# Design review: a nanobody against a chemoreceptor zinc-binding domain-containing protein

The starting design was a nanobody (VHH) that sat against a helix and the following loop of a chemoreceptor zinc-binding domain-containing protein from unclassified Bacteroidota. All structures and outcomes described here are model predictions, untested by experiment.

Target sequence, possibly a single domain of the protein: MNIDFYLAKHKHLMWKIRLKAFLIGLKDMEEKQVVSHHDCDLGKWLDNFAMNEYKNIEELKKLEKLHIKMHNVVADIVRVKNENNMEEACKLYKMMKAYSDNIIALLDIVDNKLKQIG

Starting nanobody: EVQLVESGGGLVQPGGSLRLSCAASGSISRFSIMAWYRQAPGKGRELVAGILLETDAGYADSVKGRFTISRDNAKNTLYLQMNSLRPEDTAVYYCAFFEFSVNSSGDPEYWGQGTLVTVSS

Structure prediction before any mutation:
Amino acid sequence: MNIDFYLAKHKHLMWKIRLKAFLIGLKDMEEKQVVSHHDCDLGKWLDNFAMNEYKNIEELKKLEKLHIKMHNVVADIVRVKNENNMEEACKLYKMMKAYSDNIIALLDIVDNKLKQIG
Amino acid sequence: EVQLVESGGGLVQPGGSLRLSCAASGSISRFSIMAWYRQAPGKGRELVAGILLETDAGYADSVKGRFTISRDNAKNTLYLQMNSLRPEDTAVYYCAFFEFSVNSSGDPEYWGQGTLVTVSS
């Protein structure tokens, strides 16, 4: 299964914006939508193909770990915001942004390494 | 740095209409969320409407069906069309813009100074 790294990065940006819109009260969000985002093409690609086929790429292991952490923190943001704890939701959003920035950087590194494997 | 200036507020009778404008000193294409907030006397500032990117609008329940948010990238302006105005819509209205690389707070990076809307018979 091939993954589109450009699309994966774009989807991460869109989720950050959508989560911000939720945080400020512009849009509602359900935990089911959060789970569906974690189950996106990147998660499926990592689970089903990439870790088995490209096991010598260390950045792929880091990407998998950060993807799991990002999923968990996004779920926590939705939960604590819906519990009316805005201060904690903002702290977690800051953490999520840091994970997202690292994921995007790792996607570029992995993309380049996979282009070298032919 | 971007400066935001609201205009179009005023005194209007119940059932009337107003169109608010928020002129930006620079390109509005750089913002991920552009929104209108309002603050009634004795109350906190509340979200009224917002637009994600170009077309994805959201509204507070109290204004759905009556208010329409829109943007004009050529004029670097955000609009709020307010129809069927009610006395409870009386407030100072503020525009607020969020950058793509936003800080992690719930607060917008840029605020206007506000424009007063008074709905009274």

Numbering is sequential along each chain and follows no antibody scheme.

In the binder's CDR1, Ser32 rested on target Ile17, and Ile33 lay across target Lys20, Ala21 and Ile24. Framework Leu47 covered the target's loop at Gly25 and Leu26. In CDR2, Leu52 met target Ile17 and Ala21, while Asp56 formed a salt bridge, and Ala57 a backbone hydrogen bond, with target Lys27. CDR3 set Phe98 against target Lys20 and Ile24, Phe100 against target Ile17, and Val102 against target Lys20 and Tyr93. Further along CDR3, Asn103 made a backbone hydrogen bond to target Lys20, and Ser104 touched target Lys94.

Each variant was built on, and compared with, the best design so far, called the template. All edits were to the binder.

## 1. p.Tyr59Ile and p.Phe100Leu

Together, p.Tyr59Ile in CDR2 and p.Phe100Leu in CDR3 were computed to be neutral, and the starting design remained the template. Tyr59 had only grazed target Leu26, and isoleucine found no lasting partner. Leu100 kept the contact with target Ile17 and added Lys20, while binder Ser104 left target Lys94. Leucine apparently supplied enough nonpolar surface to stand in for the ring.

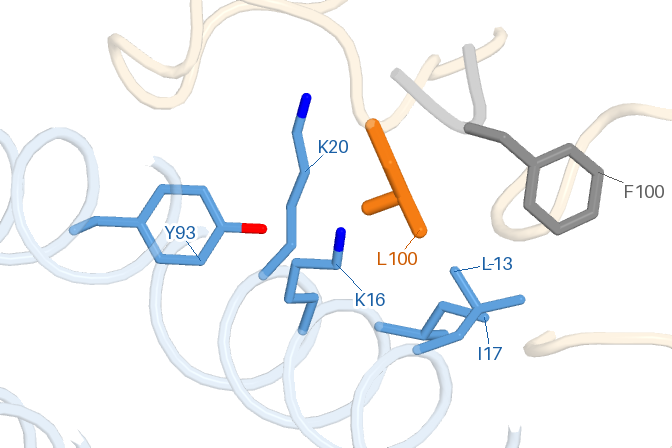
The p.Phe100Leu edit, with the old side chain in gray, the new one in orange, and target residues including Ile17 and Lys20 in blue. Each close-up shows one of several predicted models, with close polar atoms joined by dashes; some don't hold up in repeat predictions, and the text doesn't count them.

## 2. p.Val102Ile and p.Gly106Trp

The CDR3 edits p.Val102Ile and p.Gly106Trp were computed to be favorable, and both entered the template. Gly106 had just brushed target Lys20 and Ile24, whereas tryptophan lay against target Leu23, Met86, Cys90 and Tyr93. Ile102 gave up valine's contacts with target Lys20 and Tyr93 for a faint one with Lys97, and binder Ser104 lost target Lys94. Covering a largely nonpolar patch with an indole ring could explain the gain, but neither edit was tried alone here.

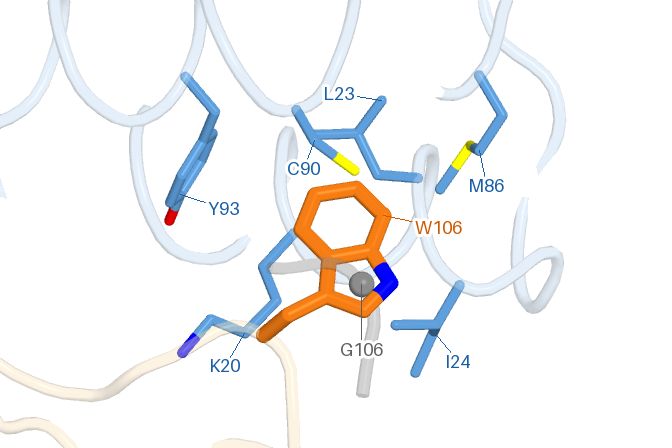
The p.Gly106Trp edit with target Leu23, Met86, Cys90 and Tyr93.

## 3. p.Phe100Leu

On its own, p.Phe100Leu was computed to make little difference and was not kept. In this template the CDR3 phenylalanine spanned target Leu13 and Ile17, a helical turn apart. Leucine reached only Leu13, which suggests that bridging both was not essential.

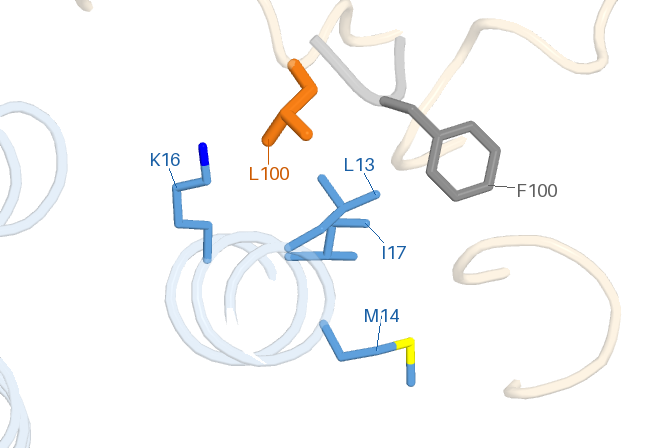
The p.Phe100Leu edit beside target Leu13, Met14, Lys16 and Ile17.

## 4. p.Gly50Trp

In CDR2, p.Gly50Trp was computed to be strongly unfavorable, so the template stood. Glycine had been in slight contact with target Leu26. With tryptophan the nanobody could not be placed reliably on the target, leaving no new contacts to interpret. Glycine has no side chain, and there may have been too little room for a large one beside the target's loop.

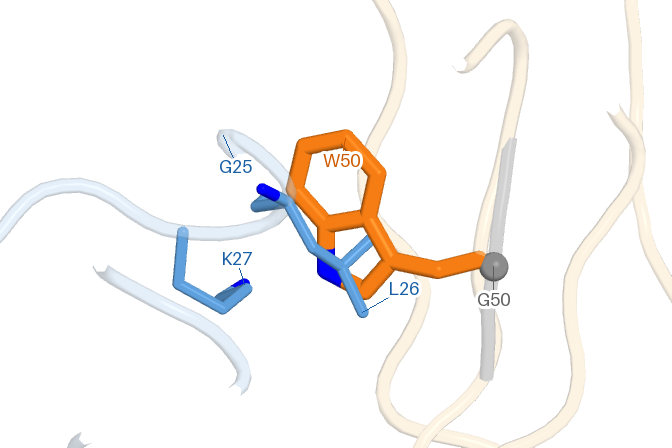
The p.Gly50Trp variant laid onto the earlier design's pose, near target Gly25, Leu26 and Lys27.

## 5. p.Ser32Trp

The CDR1 edit p.Ser32Trp was computed to be unfavorable and was set aside. Tryptophan rested on target Ile17 as serine had, so its bulk brought it no new partner. Elsewhere, binder Ile102 gained a backbone hydrogen bond to target Lys97. These contacts did not explain the decline.

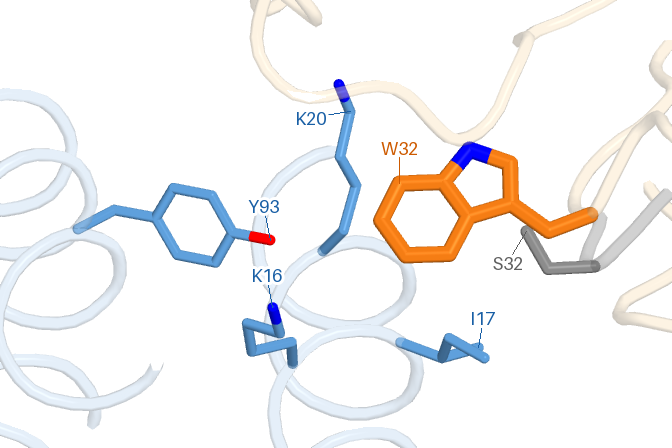
The p.Ser32Trp edit with target Lys16, Ile17, Lys20 and Tyr93.

## 6. p.Phe100Ile and p.Ser104Thr

Pairing p.Phe100Ile with p.Ser104Thr in CDR3 was computed to be neutral, and neither was carried forward. Like leucine before it, Ile100 held target Leu13 but lost Ile17. Thr104 settled on target Lys94, where serine had only skimmed Lys97. Binder Leu52 also reached target Leu26, binder Ile102 reached target Ile17, and binder Asn103 made a backbone hydrogen bond to target Lys20. The added contacts brought no net benefit.

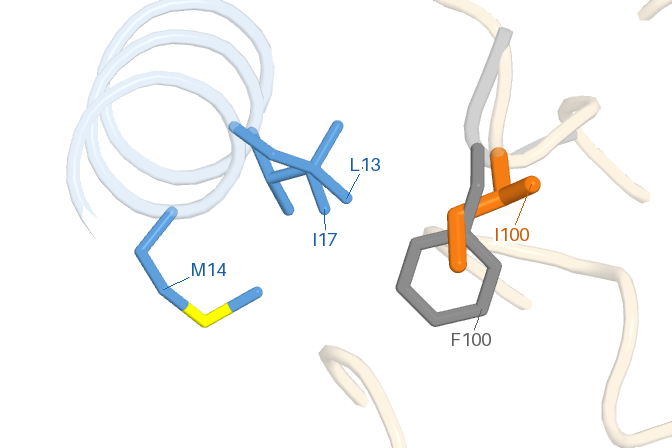
The p.Phe100Ile edit next to target Leu13, Met14 and Ile17.

## 7. p.Ala57Pro

In CDR2, p.Ala57Pro was computed to be favorable, making this variant the template. Proline preserved alanine's backbone hydrogen bond to target Lys27, while binder Ile33 lost its contact with target Lys20. The contacts therefore offered no clear reason for the gain. Because proline restricts backbone rotation, it may have steadied CDR2 in a shape suited to the target's loop.

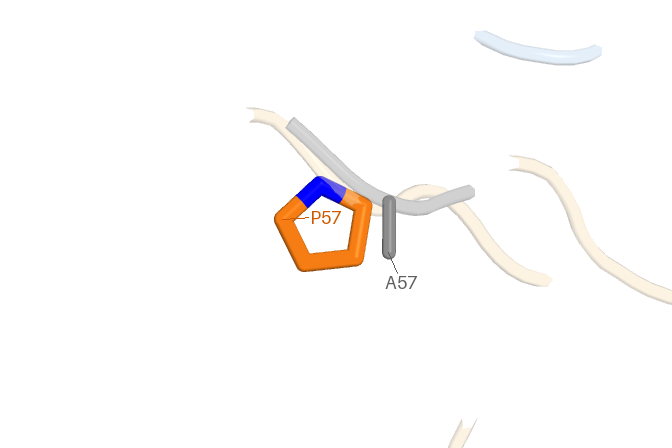
The p.Ala57Pro edit, with no target residue near enough to be drawn.

## 8. p.Tyr59Ile and p.Phe98Val

A variant carrying p.Tyr59Ile in CDR2 and p.Phe98Val in CDR3 was computed to be strongly unfavorable and was dropped. Position 59 grazed target Leu26 before and after. Phe98 had leaned on target Ile24, but the shorter valine made no stable contact. The pose shifted, with binder Ile102 leaving target Lys16 and binder Trp106 leaving target Met86. Since p.Tyr59Ile had been tolerated in variant 1, losing the ring at 98 seemed the likelier cause, though that edit was not isolated.

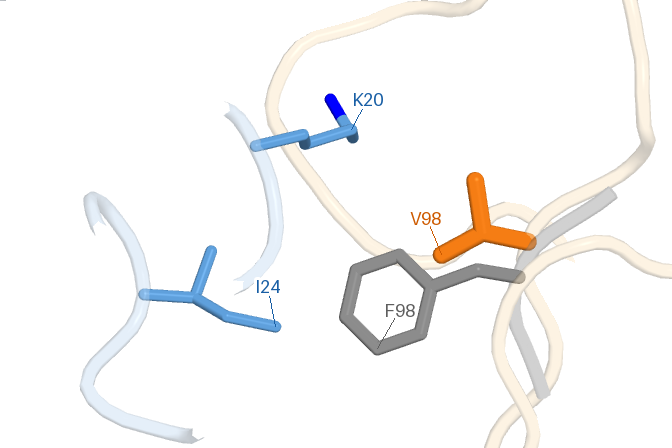
The p.Phe98Val edit with target Lys20 and Ile24.

## 9. p.Leu52Pro and p.Ser105Gln

Little change was computed for p.Leu52Pro in CDR2 with p.Ser105Gln in CDR3, and the template was retained. Pro52 kept target Ala21 and exchanged Ile17 for Leu26, while Gln105 lost serine's slight contact with target Lys20. Binder Ile33 regained target Lys20, binder Leu47 moved from target Gly25 to Ile24, and binder Glu54 formed a hydrogen bond with target His10. Target Lys27, however, lost its salt bridge to binder Asp56 and its backbone hydrogen bond to binder Pro57. Gains and losses may have cancelled.

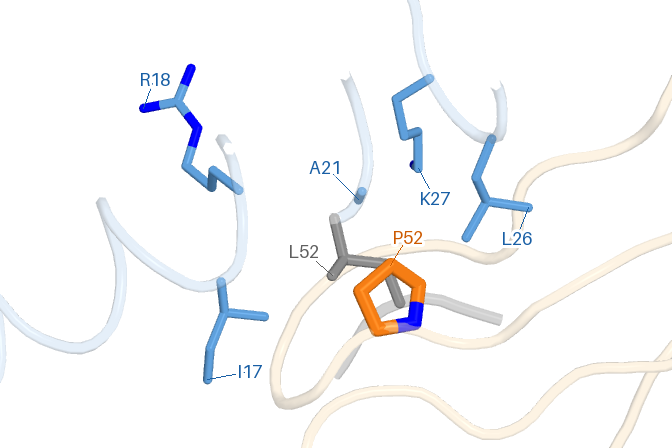
The p.Leu52Pro edit among target Ile17, Ala21, Leu26 and Lys27.

## 10. p.Ser32Asn

The CDR1 edit p.Ser32Asn was computed to be favorable and joined the template. Asparagine still lay on target Ile17, but the nanobody's pose changed. Binder Ile33 left target Ile24 for Ile17 and Lys20, and binder Leu52 gained target Lys27. Binder Ile102 lost target Lys16, and binder Trp106 lost target Leu23. A modest polar side chain may suit this site better than either a small hydroxyl or a bulky indole, although all three touched the same target residue.

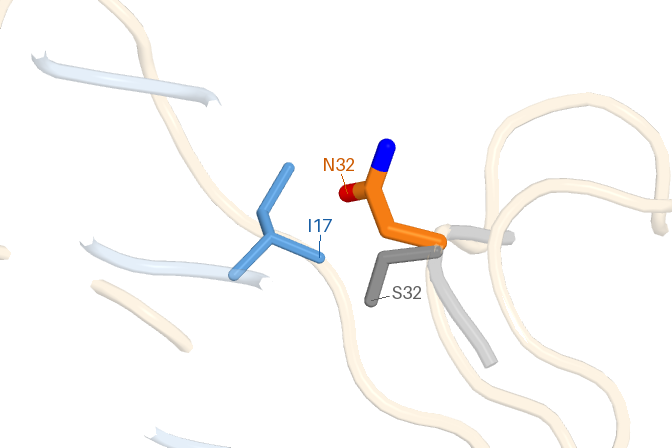
The p.Ser32Asn edit beside target Ile17.

## 11. p.Ser104Arg

In CDR3, p.Ser104Arg was computed to be neutral and was not adopted. Serine had by now formed a backbone hydrogen bond to target Lys16, whereas arginine had no persistent partner. Binder Ser101 and Ser105 lost their backbone hydrogen bonds to target Lys16 and Asp101, respectively, and binder Asp107 came away from target Lys16. That so much could go at no evident cost suggests these contacts contributed little in this template.

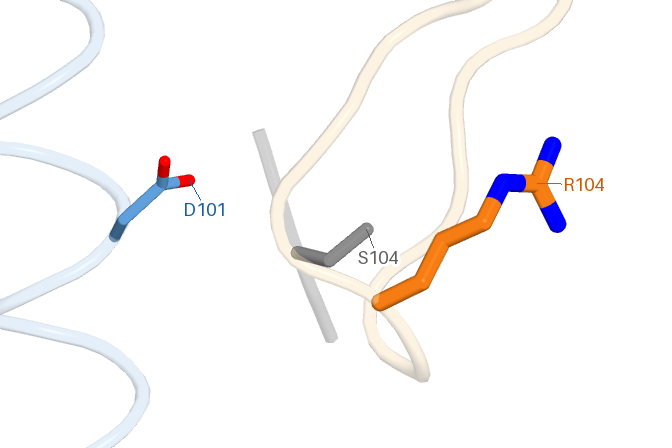
The p.Ser104Arg edit with target Asp101.

## 12. p.Asn32Gln and p.Ile102Val

Combining p.Asn32Gln in CDR1 with p.Ile102Val in CDR3 left the computed outcome about level, so the template stayed. Glutamine, one methylene longer than asparagine, kept the contact with target Ile17. Ile102 had touched target His10 and Leu13, and valine retained only Leu13. Both edits conserved side-chain chemistry, which may be why the pair was tolerated.

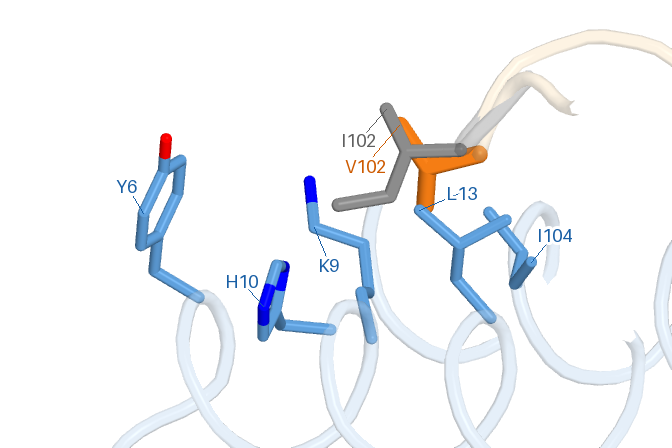
The p.Ile102Val edit near target residues including His10, Leu13 and Ile104.

## 13. p.Gly50Arg and p.Ser104Ile

Together, p.Gly50Arg in CDR2 and p.Ser104Ile in CDR3 were computed to be strongly unfavorable, and both were discarded. The template had Gly50 just touching target Leu26 and Ser104 in a backbone hydrogen bond with target Lys16. The variant yielded no trustworthy arrangement of the complex. Its resemblance to variant 4 pointed to crowding at position 50, but a contribution from Ile104 of the binder could not be excluded.

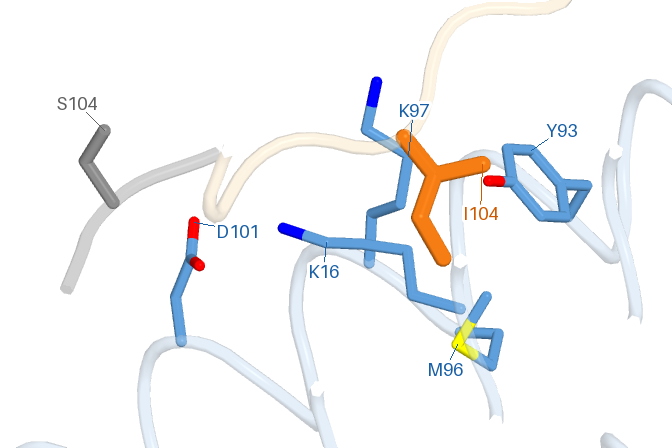
The p.Ser104Ile edit, with the variant laid onto the earlier design's pose near target Lys16, Lys97 and Asp101.

## 14. p.Gly50Met

As a single CDR2 edit, p.Gly50Met was computed to be strongly unfavorable, and glycine stayed in the template. Where glycine had scarcely reached target Leu26, methionine contacted Ala21, Ile24, Leu26 and Lys27, while binder Leu47 lost target Gly25. Extra contacts thus did not mean stronger predicted binding. As with tryptophan and arginine, the side chain probably occupied space that the target's loop needed to sit close.

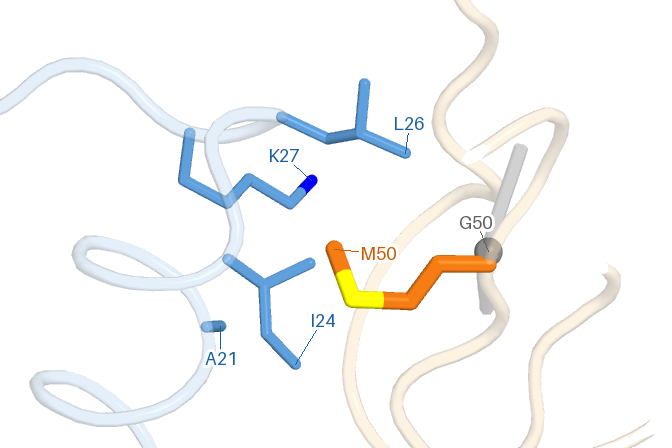
The p.Gly50Met edit among target Ala21, Ile24, Leu26 and Lys27.

## 15. p.Ile102Gly and p.Pro108Lys

The CDR3 pair p.Ile102Gly and p.Pro108Lys was computed to be favorable and was carried forward. Gly102 replaced isoleucine's packing against target His10 and Leu13 with glancing contacts at Leu13, Asp101 and Ile104. Position 108 had no lasting target contact before or after.

Binder Ser104 exchanged its backbone hydrogen bond to target Lys16 for a side-chain one, met target Lys97, and gained a backbone hydrogen bond to target Asp101. Binder Ser105 lost its own backbone bond to that aspartate, and binder Leu52 left target Lys27. Adding glycine and removing proline can each loosen a backbone, so either or both may have let CDR3 settle differently.

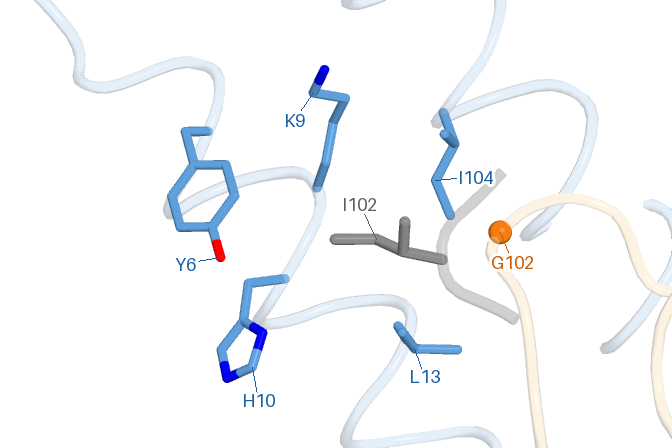
The p.Ile102Gly edit with target residues including His10, Leu13 and Ile104.

## 16. p.Trp106Gly

The CDR3 reversion p.Trp106Gly was computed to be neutral, and the template kept tryptophan. Neither residue held a steady contact with the target. The indole had left the patch it covered in variant 2, which probably explains why it had become dispensable.

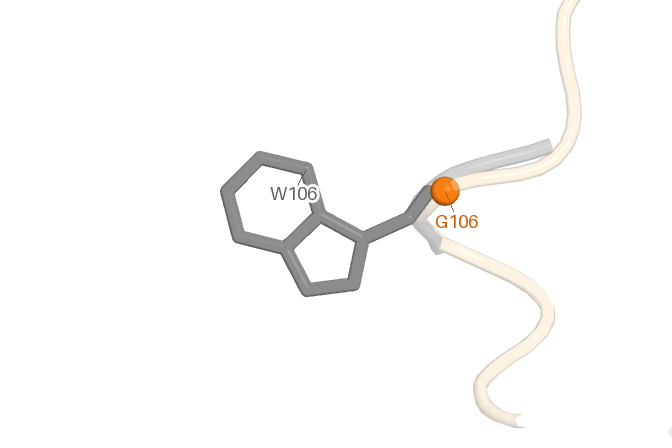
The p.Trp106Gly edit, with no target residue within drawing distance.

## The final design

The best design was variant 15, which differed from the start by p.Ser32Asn, p.Ala57Pro, p.Val102Gly, p.Gly106Trp and p.Pro108Lys. It was computed to be far more favorable than the starting nanobody, with a confidently predicted interface.

Final nanobody: EVQLVESGGGLVQPGGSLRLSCAASGSISRFNIMAWYRQAPGKGRELVAGILLETDPGYADSVKGRFTISRDNAKNTLYLQMNSLRPEDTAVYYCAFFEFSGNSSWDKEYWGQGTLVTVSS

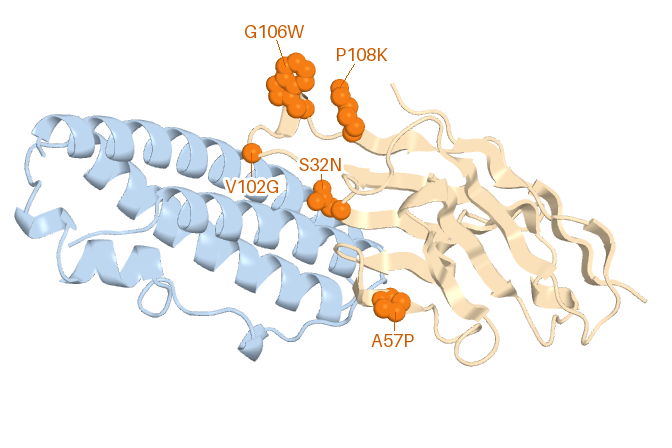
The whole final complex, with the target in pale blue, the binder in pale orange, and side chains that differ from the start as orange spheres.

## What this target wants from a binder

The predictions favored nonpolar cover along the target helix from Met14 to Ile24 and over the adjoining Gly25 and Leu26. Binder Ile33, Leu47, Leu52 and Leu53 supplied aliphatic surface, Phe98 lay on target Lys20, and Phe100 spanned target Lys16, Ile17 and Lys20. The ring at 98 appeared worth keeping, whereas position 100 accepted leucine or isoleucine in earlier templates.

Polar contacts flanked this core. Binder Asp56 and Pro57 held target Lys27 by a salt bridge and a backbone hydrogen bond, and binder Asp107 and Ser101 did the same for target Lys16. Binder Ser104 hydrogen-bonded to target Lys16 and Asp101, though several polar contacts had proved exchangeable along the way.

Within the binder, the predictions favored glycine at 50, a modest amide at 32, proline at 57, and Gly102 paired with Lys108, with Trp106 optional in the final pose. They argued against tryptophan at 32, probably against shrinking Phe98, and most consistently against a large side chain at 50, whether aromatic, charged or aliphatic.